# Mutations in a minibinder against Tudor domain-containing protein 7

## The starting interface

The starting design was a helical minibinder of 78 residues, modelled with its third and fourth helices against a largely helical surface of Tudor domain-containing protein 7. All structures and outcomes described here were computational predictions, untested by experiment.

Target sequence: ENLYFQGMLEGDLVSKMLRAVLQSHKNGVALPRLQGEYRSLTGDWIPFKQLGFPTLEAYLRSVPAVVRIETSRSGEITCYAMACTETAR

Starting binder sequence: SDEEDEEDAEALIEAFVEMLKQYGEEAAEQTRRVFKSPKYRRLGRALYDVFFEEDPSPEGEEQLADAIYKLVQRALAQ

The predicted pose of the binder on its target:
Amino acid sequence: ENLYFQGMLEGDLVSKMLRAVLQSHKNGVALPRLQGEYRSLTGDWIPFKQLGFPTLEAYLRSVPAVVRIETSRSGEITCYAMACTETAR
Amino acid sequence: SDEEDEEDAEALIEAFVEMLKQYGEEAAEQTRRVFKSPKYRRLGRALYDVFFEEDPSPEGEEQLADAIYKLVQRALAQ
């Protein structure tokens, strides 16, 4: 109950912070810029290694309910917020 | 318009101020000052929407308060 700040809840917090970042950027966030934007909001980096992922992209692909990833023809990756009702359905 | 957003912004600021009283009256006052900035209001609203409206929970409220507190402290440290 009072384990709110334990590491098992850390991933949920990161997911919510990520969602907030993306919702504040409705035109999307290029993958190379995502850590900077996340840090601007939270003061910290996305701790994907602590969450068990070898790369940031791997983490992002693990939370499709939070982020939608689009890849351009040139291979550029852009991240968008998943709309709570629209894209979840 | 900006007038409609101003009413919503004032409600948001008051919610954050009340929330941050748990960290002391100084933190609550600093919150009011920081969130007069449109930049920080946009960030705060995104946090509020995510933690309070989209997935409400007692844990989410505490996470929001902590996030707002840290955002305010970083804004003041600049």

Binder helix 3 supplied most of the interface. Its L43 and L47 lay against target L41, with L47 also reaching target M17, while its A46 faced target A20 and S24. Binder V50 covered target K16, R19 and A20, and binder F51 met target L13, K16 and M17. Polar contacts flanked this core: binder E54 hydrogen-bonded to target Q23, and binder D55, in the following loop, formed a salt bridge with target K16. From helix 4, binder R74 hydrogen-bonded to the backbone of target L41 and T42.

## The N-terminal loop and the central binding face

The first design carried D5S and ranked higher than the start, becoming the running best. Neither aspartate nor serine at this binder loop position made a lasting contact with the target. The mutation removed a negative charge from a very acidic stretch, but the contacts did not explain the gain.

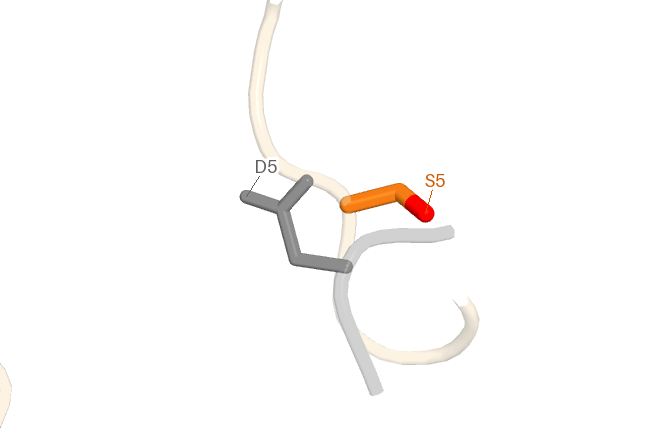
Binder mutation D5S, with the old side chain in gray and the new in orange; target residues are blue in close-ups, though none is near enough to appear here. Dashes in these pictures mark polar contacts in a single prediction; only those that persist from model to model count as bonds in the text.

Combining A46I, D55W and K70Y made predicted affinity far lower. Binder A46 had fitted against target A20, Q23 and S24, binder D55 had paired with target K16, and binder K70 had only grazed target T42. The variant could not be placed reliably on the target. Crowding by isoleucine and removal of the salt-bridging carboxylate were both plausible causes.

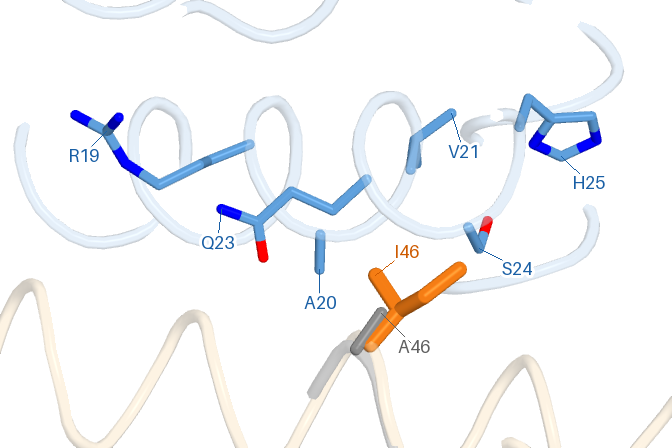
A46I overlaid on the earlier design's pose, beside target R19, A20, V21, Q23, S24 and H25.

A design with L47E, V50A and L71F ranked far lower than the running best. Binder L47 had contacted target A20 and L41, binder V50 had covered target K16, R19 and A20, and binder L71 had leaned on target L41. No dependable binding mode emerged. A charge in a hydrophobic patch, reduced packing or a bulky ring could each have contributed.

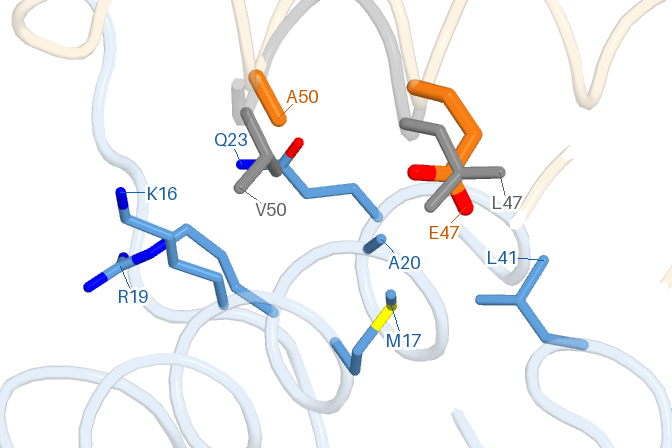
V50A and L47E overlaid on the earlier design's pose, with target K16, M17, R19, A20, Q23 and L41.

The predicted effect of E54A alone was negative. In the running best, binder E54 formed a salt bridge with target R19 and rested against target C84, whereas alanine merely brushed target K16. The neighbouring salt bridge from binder D55 to target K16 also disappeared, suggesting that this basic patch favored acidic partners.

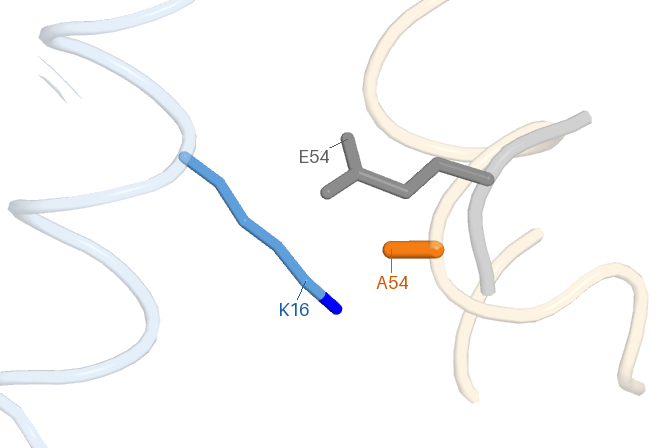
E54A near target K16, with the old binder superimposed on the new pose.

A67N, in binder helix 4, was expected to reduce affinity sharply. Both residues made only marginal contact with target M17, but binder L47 lost its packing against target A20 in the variant. A larger, polar side chain beside the hydrophobic core may have disturbed the seating of helix 3.

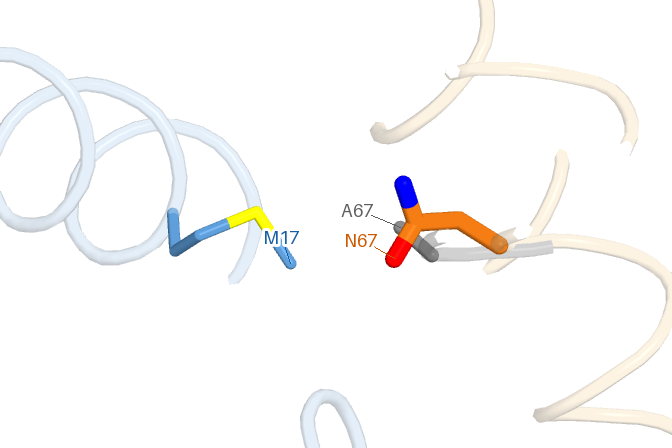
A67N beside target M17.

Together, L43I, F51Y and E54D gave a design expected to be a much weaker binder. Binder L43 had contacted target L41, binder F51 had nestled among target L13, K16 and M17, and binder E54 had paired with target R19. The variant's position on the target was uncertain. Tyrosine may have brought a hydroxyl into nonpolar surroundings, and aspartate may have been too short for the salt bridge, but the effects could not be separated.

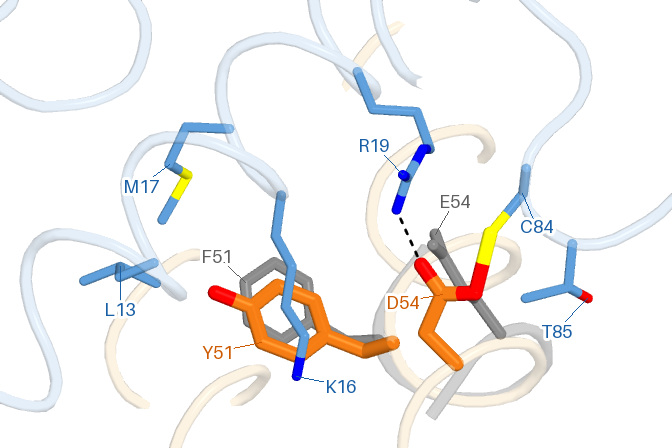
F51Y and E54D with target L13, K16, M17, R19, C84 and T85.

## Helix 1 and the faces of helices 3 and 4

Predicted affinity was higher with F16L, which joined D5S in the running best. This position in binder helix 1 had no persistent target contact before or after the mutation. The smaller hydrophobic side chain might have changed how the binder's own helices fitted together, although the interface offered no direct explanation.

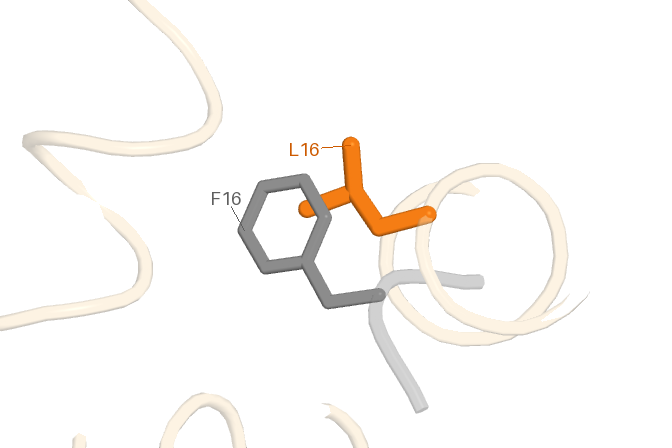
F16L in the binder, with no target residue close enough to be drawn.

The Q63M design ranked lower. In binder helix 4, glutamine had rested against target L13, and methionine kept that contact while also reaching target M8. The added hydrophobic contact did not account for the decline, and showed that touching more of the target need not improve a design.

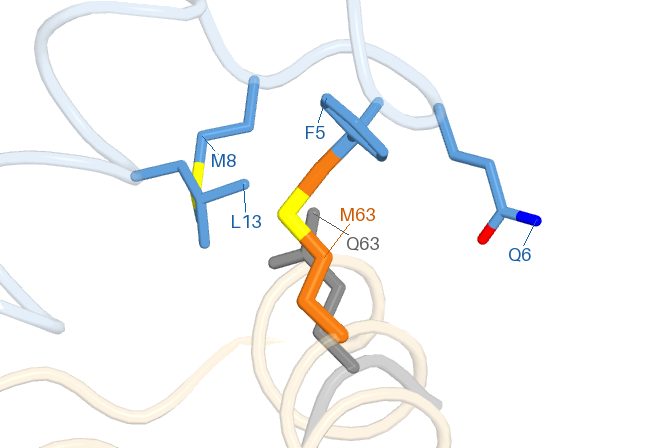
Q63M among target F5, Q6, M8 and L13.

D2M, L47H and E59V had a strongly negative predicted effect. Binder D2 had only skimmed target K26 and binder E59 had no stable partner on the target, whereas binder L47 had sat against target A20 and L41. The new complex was too uncertain to interpret. A polar histidine ring in that nonpolar site was the likeliest cause, though it was not tested alone.

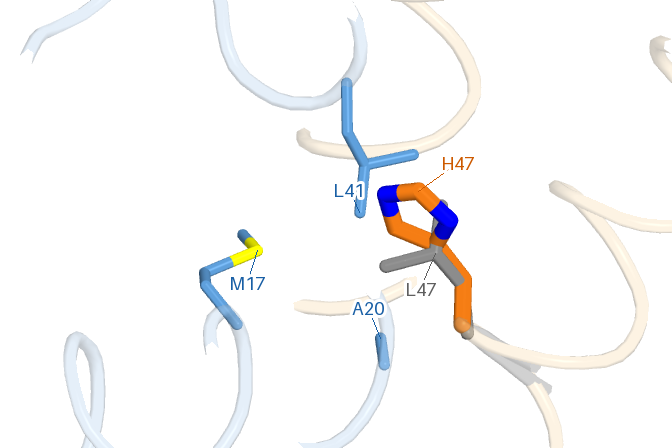
L47H overlaid on the earlier design's pose, near target M17, A20 and L41.

L43I on its own left predicted affinity essentially unchanged and was not kept. Isoleucine preserved the contact with target L41, although contacts from binder R42 to target S24 and binder Q63 to target L13 were lost, as was the salt bridge from binder D55 to target K16. This tolerance suggested that the earlier decline with L43I, F51Y and E54D owed more to one or both of the other mutations.

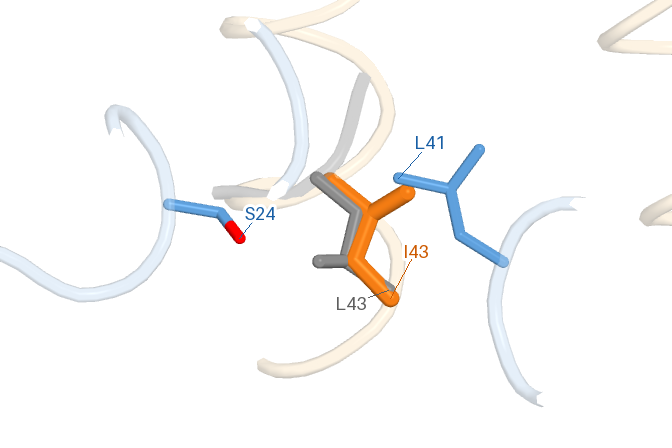
L43I with target S24 and L41.

With P58N, the design ranked lower. Neither residue, at the start of binder helix 4, engaged the target consistently, yet binder R42 lost its contact with target S24. Proline's rigid backbone may have helped set the turn between helices 3 and 4.

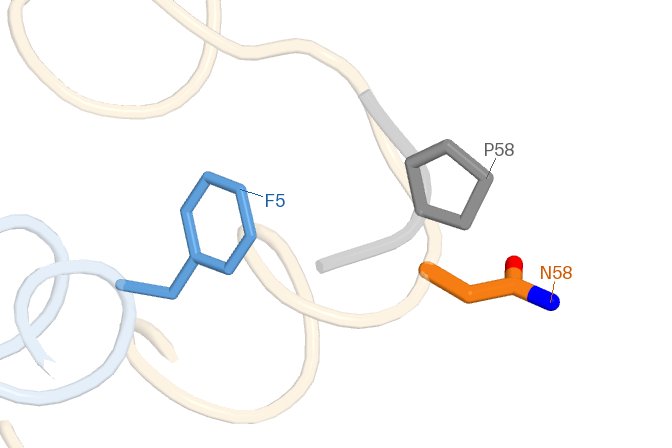
P58N near target F5.

A46Q was expected to reduce affinity greatly. Binder A46 had fitted closely against target A20 and S24, while glutamine made only glancing contact with these and target Q23. Along the same helix, binder R42, L47 and V50 lost contact with target S24, A20 and R19, respectively. New packing of binder L47 against target M17 and a salt bridge from binder K70 to target D44 did not compensate. The site appeared to leave little room for a long side chain.

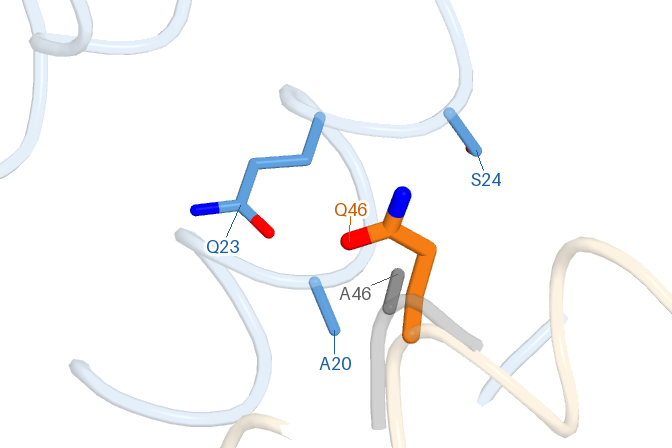
A46Q facing target A20, Q23 and S24.

E54A, repeated on the running best that now included F16L, again gave lower predicted affinity. The salt bridge to target R19 vanished, alanine held no lasting contact, and binder Q63 came away from target L13. Agreement across the two backgrounds supported a real role for the glutamate in the modelled interface.

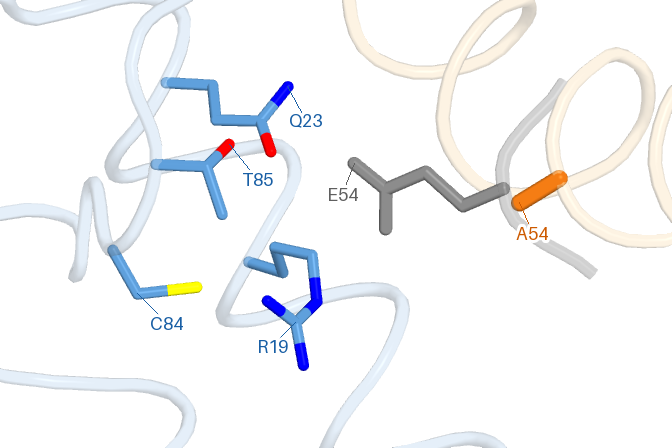
E54A with target R19, Q23, C84 and T85.

The combination of L47F, V50A and E54R ranked far lower. It enlarged the binder residue facing target A20 and L41, trimmed the one covering target K16, R19 and A20, and reversed the charge paired with target R19. No reliable arrangement of the complex was found. Repulsion between arginines was a reasonable inference, but either packing change could also have mattered.

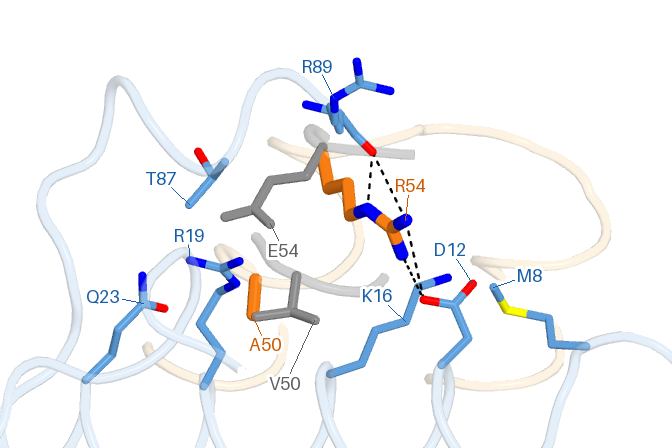
E54R and V50A with nearby target residues, including D12, K16, R19, Q23 and R89.

The combination of V17A, A46G and L47A ranked higher, and all three mutations entered the running best. Binder position 17, in helix 1, had no sustained target contact in either form. Binder G46 only grazed target A20, Q23 and S24, and binder A47 only brushed target A20 and L41, where the old residues had packed more fully.

The surrounding contacts rearranged. Binder R42 and D55 gained backbone hydrogen bonds with target S24 and K16, respectively, binder L43 moved from target L41 to S40, and binder R74 lost its hydrogen bond to the backbone of target T42. Smaller residues may have let helix 3 settle closer to the target, but no single mutation could be credited.

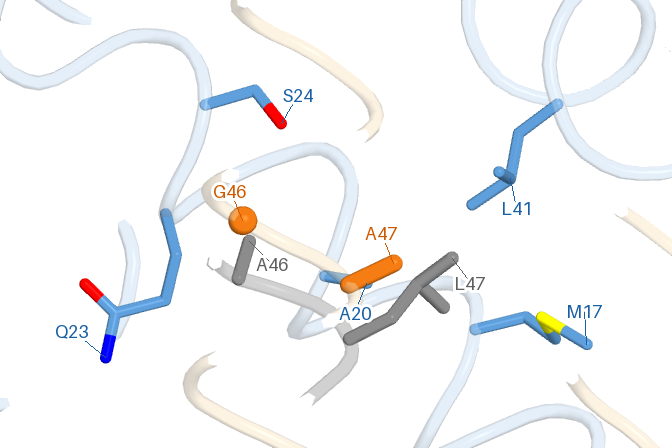
A46G and L47A opposite target M17, A20, Q23, S24 and L41.

## The edges of the interface

The predicted effect of E62R was neutral, and the running best was retained. Neither side chain at this position in binder helix 4 held on to the target, which probably explained why a charge reversal was tolerated. Elsewhere, binder R42 no longer rested against target S24.

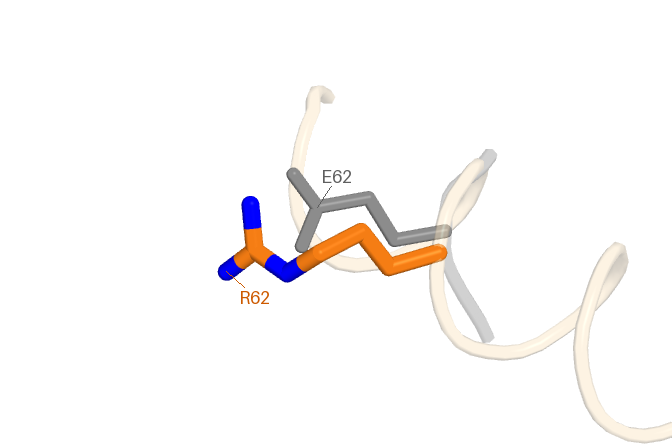
E62R in the binder, with no target residue within drawing distance.

K39H, in binder helix 3, ranked about level with the running best and was not carried forward. Histidine formed a hydrogen bond to target E37 where lysine had lacked a regular partner, and binder L43 gained contact with target V21. However, binder R42 lost both its backbone hydrogen bond and its packing with target S24, so gains and losses may have cancelled.

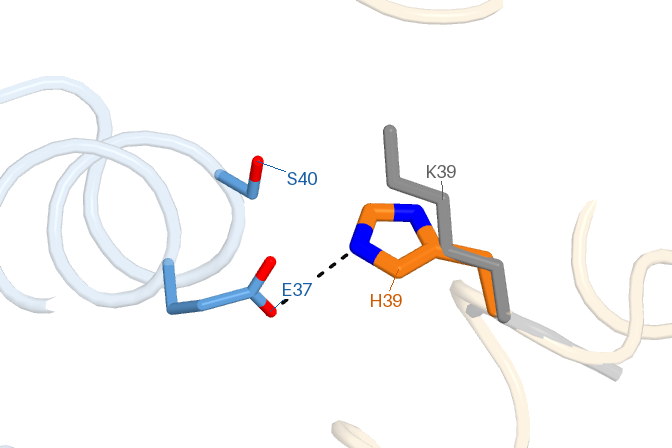
K39H beside target E37 and S40.

## The interface as a whole

The best design overall carried D5S, F16L, V17A, A46G and L47A. It ranked far higher than the starting design, and its interface was predicted with confidence.

Final binder sequence: SDEESEEDAEALIEALAEMLKQYGEEAAEQTRRVFKSPKYRRLGRGAYDVFFEEDPSPEGEEQLADAIYKLVQRALAQ

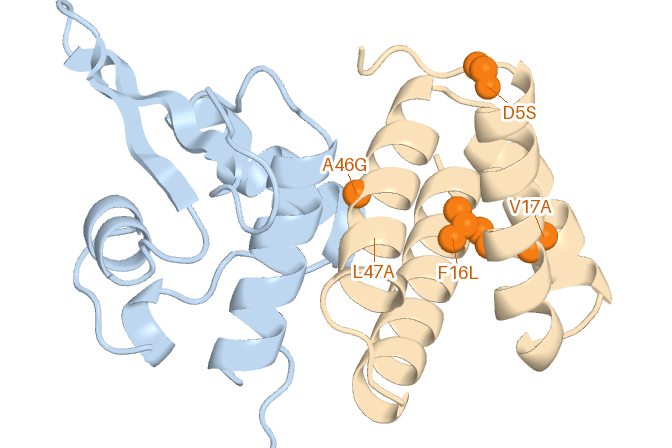
The final complex, with the target in pale blue, the binder in pale orange and side chains that differ from the start as orange spheres.

The predictions favored a binder helix with small residues opposite target A20 and S24, followed by hydrophobic and then acidic side chains. Glycine at binder position 46 and alanine at 47 were favored as a set with V17A. Binder V50 covered target K16, R19 and A20, and binder F51 covered target L13, K16 and M17. Both appeared worth keeping, although they were changed only alongside other mutations. Binder E54 and D55 supplied carboxylates for target R19 and K16, with the clearest evidence for glutamate at 54.

Around this core, binder R42 made a backbone hydrogen bond with target S24, and binder L43, Q63 and L71 lay against target S40, L13 and L41, respectively. Position 43 accepted either leucine or isoleucine, while glutamine was preferred to methionine at 63. Binder R74 hydrogen-bonded to the backbone of target R39 and S40.

The predictions disfavored larger polar residues at binder positions 46 and 67, removal of the charge at 54, and replacement of P58 with asparagine. Charged or aromatic residues at binder position 47 occurred only in combinations that ranked far lower. Because D5S and F16L each raised predicted affinity without steady target contact, positions away from the binding face also deserved attention.